Student: The target is a DUF86 domain-containing protein from Halanaerobium: MVDAEVVRNKLEHLEEYINDLEEYQDLSLERLAGDKVLFRYLERTIHLAVDSVLNIGSHIISDERLGNPKVNSEIIEILAENHIIKENVESYIKMAKFRNVIVHDYAEIDPEILLMIIKENVIDLKVIFRWYMEYID

The starting nanobody, numbered sequentially along its chain, is: EVQLVESGGGLVQPGRSLTLSCAASGFTVDNYVMGWYRQAPGKQRELVAAIGSRRTTYADSVKGRFTISRDNAKNSIYLQMNSLRPEDTALYYCARVDPWWGDEADYYWGQGTQVTVSS

Folding the sequences together gives this model.
């Protein structure tokens, strides 16, 4: 059985990360590339947001006994099979793979790439946040 | 089948302009982030410009000179290149970019169109 209070606490942190990222969707590439502190802040905030989505998903899967994911993309697949992720499954699989890349390569992401993620992919975080909220209601 | 076909490259003098076109088939361009990349001899391929649902992104070296655009009726993207410089010389590729910056091996790439800027 899912402990709704535990999940709700995790969702509060995810919501904070999403709000932080949304404040920078009109950021110029020049400012991002020229401000190392801002770049590291946004890169870390994206990482925390993606981790939060995956950790909440893993927690639900464990408590509901929906499966035994071996890798992050399997978390997404199980959530989709159980209708928690309701659409756009391929984008969430790519999100899980993005998290693997930033953990394993140690390479700093290019500012152009980070900015495109902030501008175009934060919506995925907002949508799954609402699916998780609906699930625990 | 997903296909991307670039055109519009050529030889031009510095300070002149070119427009590159990328015609897409097998998908709808407005559902994806689309990008222009370039590769100069001996260098790695680099992002020049990208266009998403509401926003564009430009490399610092081209901002103010290049403009990416999309025409959904023609299922095409364009790159208007103004004030061209010799360092803009490269093979220019159109790409369909994966969400969440997926592996570039998983993008769909055109064959490229050559732009050469010299006097």
């Amino acid at each position: 059985m899912v402990d709704a209070e535990v999940v709700r606490n995790k969702l509060e942190h995810l919501e904070e990360y999403i709000n932080d990222l949304e404040e920078y969707q009109d950021l110029s590439l020049e400012r991002l590339a020229g401000d190392k502190v801002l770049f590291r802040y946004l890169e870390r905030t994206i990482h925390l947001a993606v981790d939060s989505v995956l950790n909440i998903g893993s927690h639900i899967i464990s408590d509901e006994r929906l499966g035994n994911p071996k890798v992050n993309s399997e978390i997404i697949e199980i959530l989709a099979e159980n209708h928690i992720i309701k659409e756009n499954v391929e984008s969430y699989i790519k999100m899980a793979k993005f998290r693997n890349v930033i953990v394993h390569d140690y390479a700093e992401i290019d500012p152009e790439i980070l900015l495109m993620i902030i501008k175009e992919n934060v919506i995925d975080l907002k949508v799954i946040f609402r699916w998780y909220m609906e699930y625990i209601d | 089948e997903v296909q991307l076909v670039e055109s519009g490259g050529g030889l031009v003098q510095p300070g002149r302009s070119l427009t590159l076109s990328c015609a897409a088939s097998g998908f709808t361009v407005d559902n994806y982030v689309m990008g222009w990349y370039r590769q100069a001899p001996g260098k790695q391929r680099e992002l020049v410009a990208a266009i998403g649902s509401r926003r564009t992104t430009y490399a610092d070296s081209v901002k103010g000179r290049f403009t990416i655009s999309r025409d959904n009726a023609k299922n095409s993207i364009y790159l208007q290149m103004n004030s061209l410089r010799p360092e803009d010389t490269a093979l220019y590729y159109c790409a369909r970019v994966d969400p969440w910056w997926g592996d570039e091996a998983d993008y769909y790439w055109g064959q490229g169109t050559q732009v050469t800027v010299s006097s």

Tutor: All the structures and binding effects here come from computation rather than measurement.

Student: Would W101L tighten or loosen the grip on the target?

Tutor: Tighten it greatly, by prediction. In the binder's CDR3 loop, Trp101 lies against the target's Ile113, Met116 and Ile117. The smaller leucine rests on target Lys94 instead, while binder Pro99 leaves Lys94 and takes over Met116 and Ile117. Removing the bulky ring may let the loop settle better on this hydrophobic patch, although binder Ser53 loses a backbone hydrogen bond to target Glu120. This mutant becomes the running best.

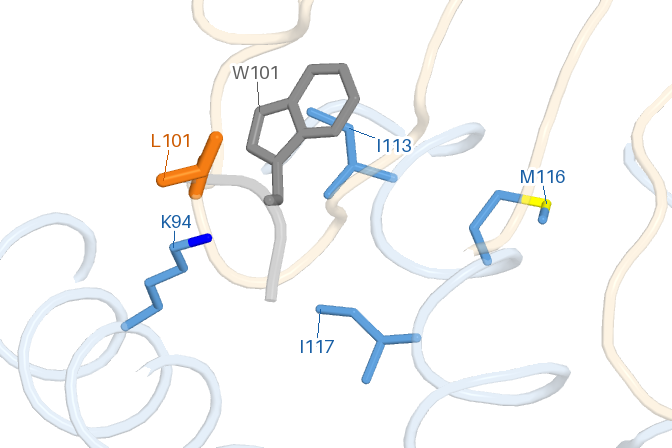
W101L is shown with the old side chain in gray, the new one in orange, and target Lys94, Ile113, Met116 and Ile117 in blue. In every panel, a dashed line is a polar contact in that particular model; a bond that most other predictions lack is treated as absent in the text.

Student: Does T57I/V97I impair binding to the target?

Tutor: Yes, predicted binding is severely impaired. In CDR2, Ile57 keeps threonine's contacts with target Met116 and Lys119 and adds Leu29 and Leu115. In CDR3, Ile97 reaches Met116, where valine had no steady partner. Elsewhere, binder Ala50 and Glu104 lose their packing, and binder Leu47 loses a backbone hydrogen bond to target Glu112. These trades don't readily explain so large a drop. The pair is discarded.

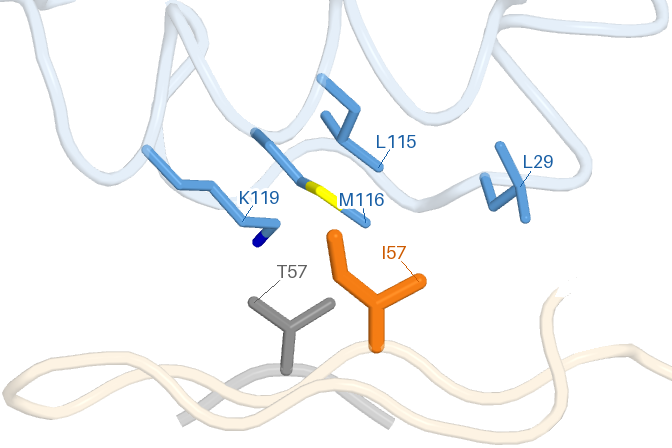
T57I is shown with target Leu29, Leu115, Met116 and Lys119.

Student: Describe how the R55Y/P99W mutant binds compared with the running best.

Tutor: It is expected to bind far more weakly. Arg55 in CDR2 hydrogen-bonds to target Gln25 and the backbone of Lys119, while binder Pro99 sits against target Met116, Ile117 and Asn121. The mutant has no reliable placement, so its contacts are unknown. Tyrosine may fail to replace arginine's bonds, or tryptophan may crowd a site that suits compact proline.

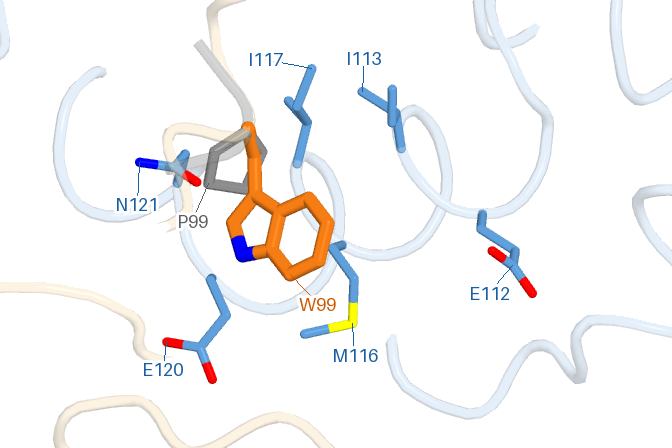
P99W is shown with target residues including Met116, Ile117 and Asn121.

Student: Would P99F/G102W strengthen or weaken the hold?

Tutor: Weaken it sharply, the predictions say. Both changes put large rings into CDR3, replacing the well-packed Pro99 and a Gly102 that only grazes target Phe98 and Ile113. No dependable bound structure emerges. Proline restricts the backbone and glycine permits unusual turns, so either replacement could disturb the loop's shape.

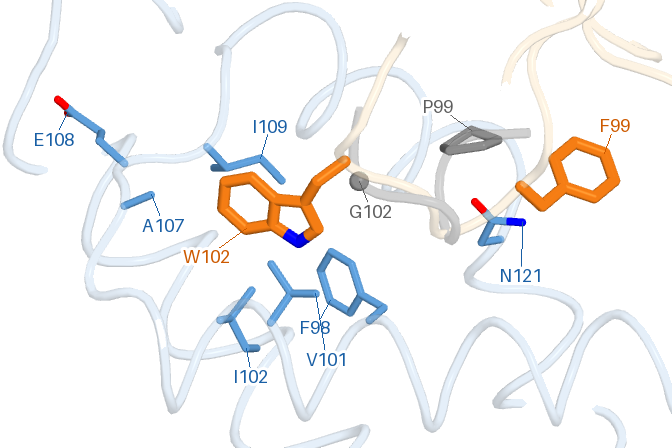
P99F/G102W is shown with target residues including Phe98, Val101, Ile109 and Asn121.

Student: Does V33T/D103E harm binding?

Tutor: Yes, modelled binding is much worse. Val33 in CDR1 leans on target Glu120, and Asp103 in CDR3 just brushes target Ile113. Threonine swaps a methyl for a hydroxyl, and glutamate lengthens an acidic side chain. Both are modest changes, and with the mutant's position uncertain, the contacts offer no explanation.

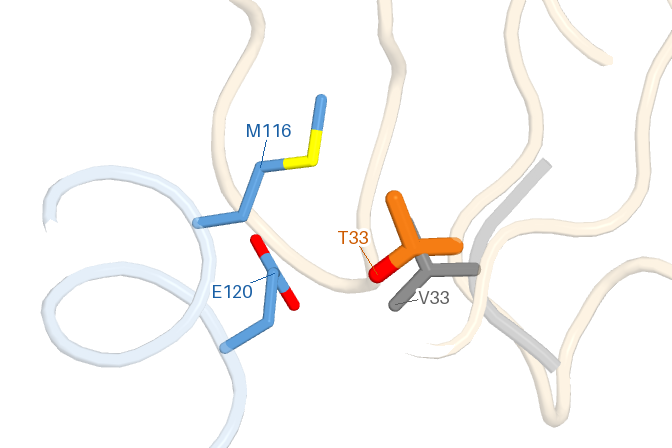
V33T is shown with target Met116 and Glu120.

Student: How does P99L/G102Y compare with the running best?

Tutor: Its predicted binding is far weaker. The binder again gives up the proline lying on the target's helix and the glycine at the edge of the interface, and it cannot be placed with confidence. Using leucine instead of an aromatic ring at position 99 doesn't rescue this kind of pair, though either change could be responsible.

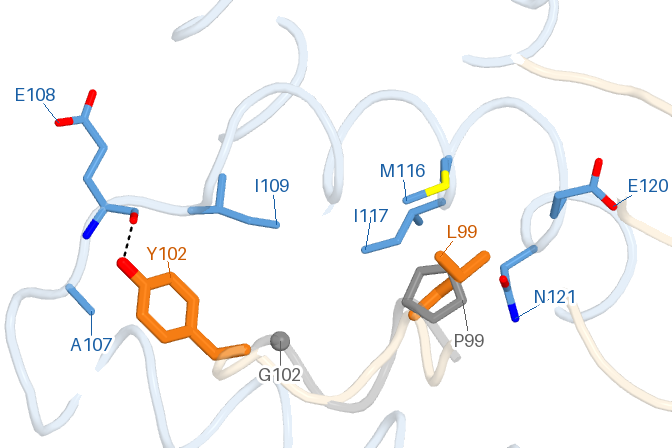
P99L/G102Y is shown with target residues including Ile109, Met116, Ile117 and Asn121.

Student: Would G52D/L101F tighten or loosen the grip?

Tutor: Loosen it considerably, as computed. Gly52 in CDR2 lies at the fringe of target Glu120, so aspartate could bring two negative charges together. Phenylalanine restores aromatic bulk where binder Leu101 meets target Lys94. Both are plausible problems, but there is no trustworthy complex to check them against.

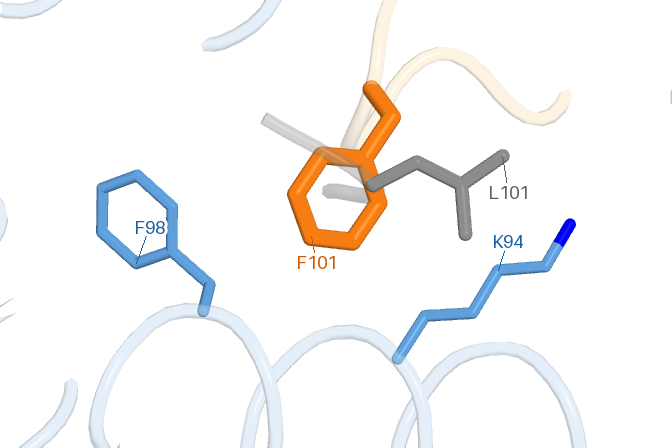
L101F is shown with target Lys94 and Phe98.

Student: Is binding impaired by D98I/G102L?

Tutor: Yes, a large loss is predicted. Binder Asp98 forms a salt bridge with target Lys94, which uncharged isoleucine cannot do. Leucine also adds bulk at binder position 102, where glycine hardly meets the target. The bound arrangement is unresolved, so lost charge pairing and a distorted loop both remain possible causes.

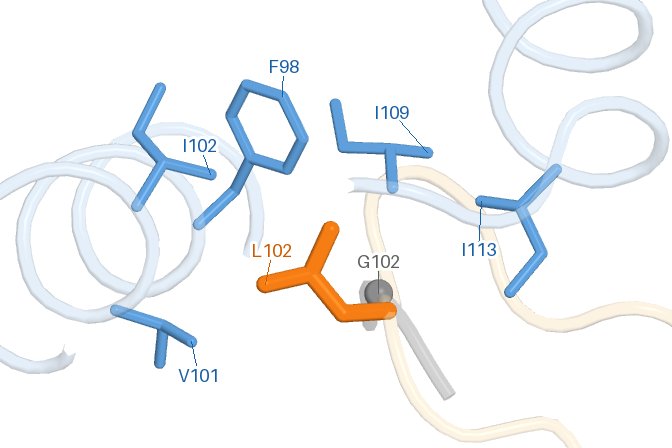
G102L is shown with target residues including Phe98, Ile109 and Ile113.

Student: Describe the binding of R55K/W100Y relative to the running best.

Tutor: It is modelled as much weaker. Binder Trp100 nestles among target Val50, Lys94, Met95, Phe98, Ile117 and Asn121 and hydrogen-bonds to Asp124. Tyrosine may be too small to fill that site while keeping the bond. Lysine at binder position 55 retains the charge but has less hydrogen-bonding reach than arginine. The mutant finds no convincing fit, and the two effects can't be separated.

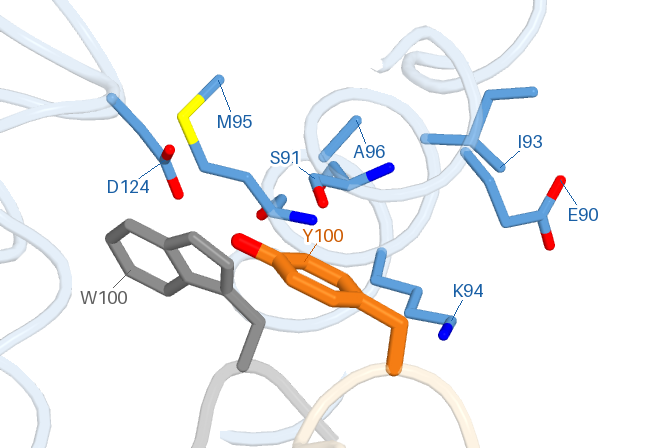
W100Y is laid onto the earlier design's pose, with target residues including Lys94, Met95 and Asp124.

Student: Would T57I/D106A make the grip tighter or looser?

Tutor: Tighter, according to the predictions. Binder Ile57 keeps the contacts with target Met116 and Lys119 and adds Leu115, a nonpolar neighbor suited to isoleucine. In CDR3, Asp106 has no lasting contact, whereas alanine lightly touches target Ile113. Binder Val33 and Leu47 also gain packing, though some other contacts go. Broader hydrophobic contact, removal of a charge, or both may help. Both changes join W101L in the running best.

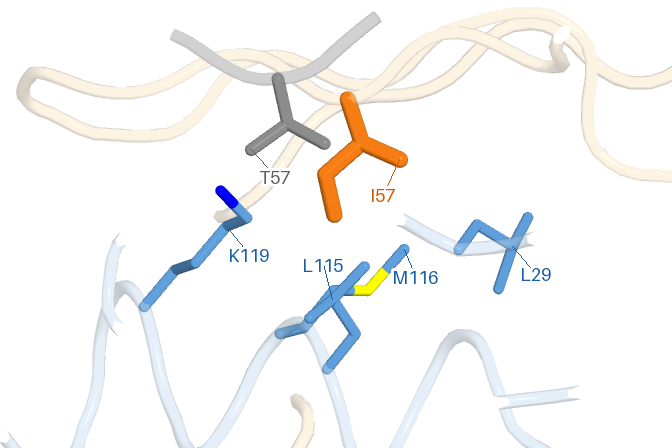
T57I is shown beside target Leu29, Leu115, Met116 and Lys119.

Student: Does V97I alone impair binding?

Tutor: No, predicted binding is left about the same. Binder Val97 now already touches target Met116, and isoleucine simply does likewise, so valine stays. Since Ile57 and Ile97 coexist here without penalty, their earlier poor result seems to depend on the surrounding sequence.

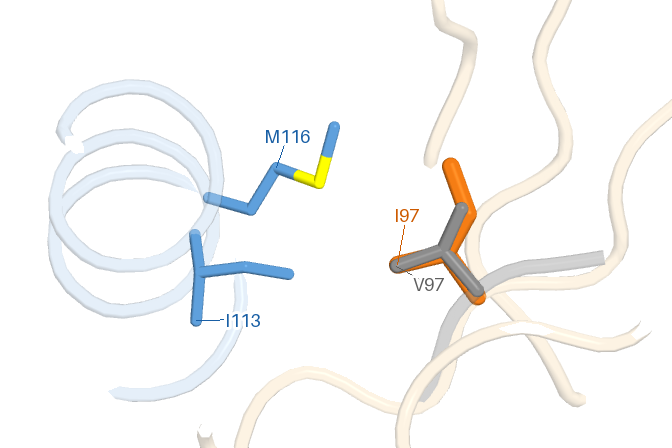
V97I is shown with target Ile113 and Met116.

Student: How does S53K/R55M bind compared with the running best?

Tutor: It is predicted to bind more tightly. Binder Met55 gives up arginine's hydrogen bonds and lies along target Met116, Lys119 and Glu120, whose carbon-rich stretches suit a flexible nonpolar chain. Binder Lys53 loses serine's side-chain bond to Glu120 but keeps the backbone one. Between them, binder Arg54 gains a salt bridge to Glu120 and a hydrogen bond to its backbone. The benefit may come partly through that unchanged neighbor, and neither change can take sole credit. Both are carried forward.

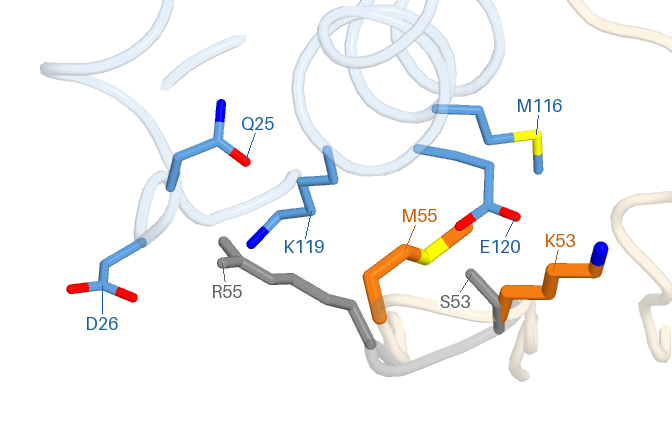
S53K/R55M is shown with target Gln25, Asp26, Met116, Lys119 and Glu120.

Student: Would G52H tighten or loosen the hold?

Tutor: Loosen it, by prediction. Histidine presses against target Glu120 and hydrogen-bonds to it, where glycine scarcely reached. But binder Val33 and Lys53 lose their contacts with that glutamate, and binder Leu47 comes off target Met116. A side chain here seems to displace more useful interactions than it adds, so glycine stays.

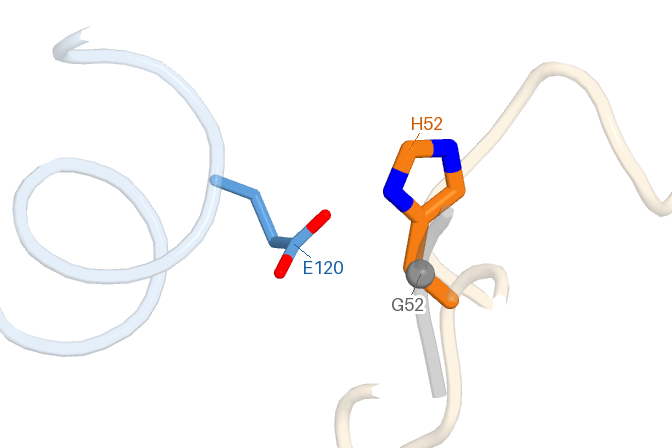
G52H is shown with target Glu120.

Student: Does G52R/K53R weaken binding?

Tutor: Yes, computed binding is weaker. Binder Arg52 makes a salt bridge with target Glu120, but Arg53 loses lysine's backbone bond to it. Binder Arg54 also loses hydrogen bonds there, and Val33 its packing. As with histidine, filling position 52 may upset the network around the glutamate, even with a complementary charge, although the change at 53 could contribute.

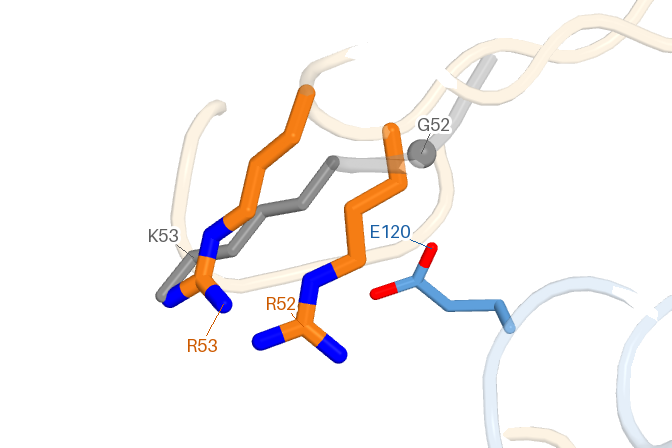
G52R/K53R is shown with target Glu120.

Student: Describe how V97M binds next to the running best.

Tutor: It is expected to bind about equally well. Methionine touches target Met116 as valine does. The binder's framework residues Tyr37 and Leu47 pick up contacts with target Glu112 and Leu29, respectively, without a clear benefit. Position 97 appears to tolerate several nonpolar side chains in this setting, and valine is kept.

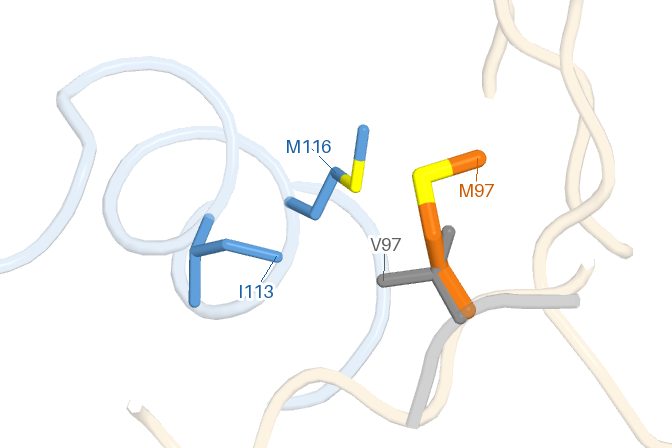
V97M is shown with target Ile113 and Met116.

Student: Would P99L on its own tighten or loosen the grip?

Tutor: Loosen it, in the modelling. Leucine extends beyond proline's contact with target Met116 to Ile117 and Glu120. However, two salt bridges disappear: binder Asp98 to target Lys94, and binder Arg54 to target Glu120. Proline's compact, rigid ring probably supports an arrangement that lets both form, so it stays.

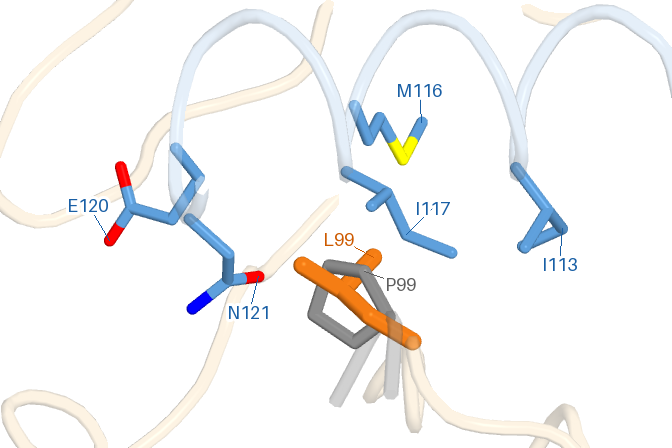
P99L is shown with target Ile113, Met116, Ile117, Glu120 and Asn121.

Student: Which design is best overall?

Tutor: The one carrying S53K/R55M/T57I/W101L/D106A. It is predicted to bind far better than the start, with a confidently modelled interface: EVQLVESGGGLVQPGRSLTLSCAASGFTVDNYVMGWYRQAPGKQRELVAAIGKRMTIYADSVKGRFTISRDNAKNSIYLQMNSLRPEDTALYYCARVDPWLGDEAAYYWGQGTQVTVSS

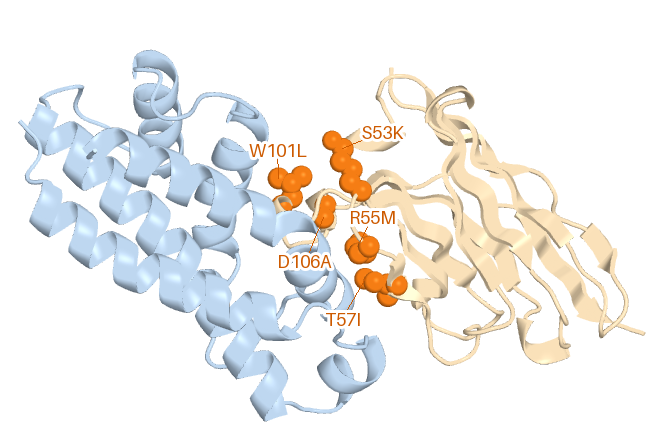
The final complex is shown with the target in pale blue, the binder in pale orange, and side chains that differ from the start as orange spheres.

Student: What does this target want from a binder?

Tutor: The predictions favor nonpolar coverage of the helical surface around target Met116, supplied by binder Val33, Leu47, Met55, Ile57, Val97 and Pro99. Nearby, binder Trp100 provides a large ring for the site around target Met95 and Phe98, plus a hydrogen bond to Asp124. The clearest single preference is for leucine over tryptophan at binder position 101.

Polar contacts flank this packing. Binder Asp98 pairs with target Lys94, binder Arg54 and the backbone of Lys53 hold target Glu120, and binder Tyr107 hydrogen-bonds to target Asp110 and Glu112. The changes T57I/D106A and S53K/R55M are supported only as pairs.

In the binder, the predictions favor keeping Gly52 and Pro99. They also lean against replacing Asp98 or Trp100, or putting bulk at Gly102, though that evidence comes from double mutants. Above all, they disfavor larger side chains that win a local contact at the expense of the existing bonds to target Glu120 and Lys94.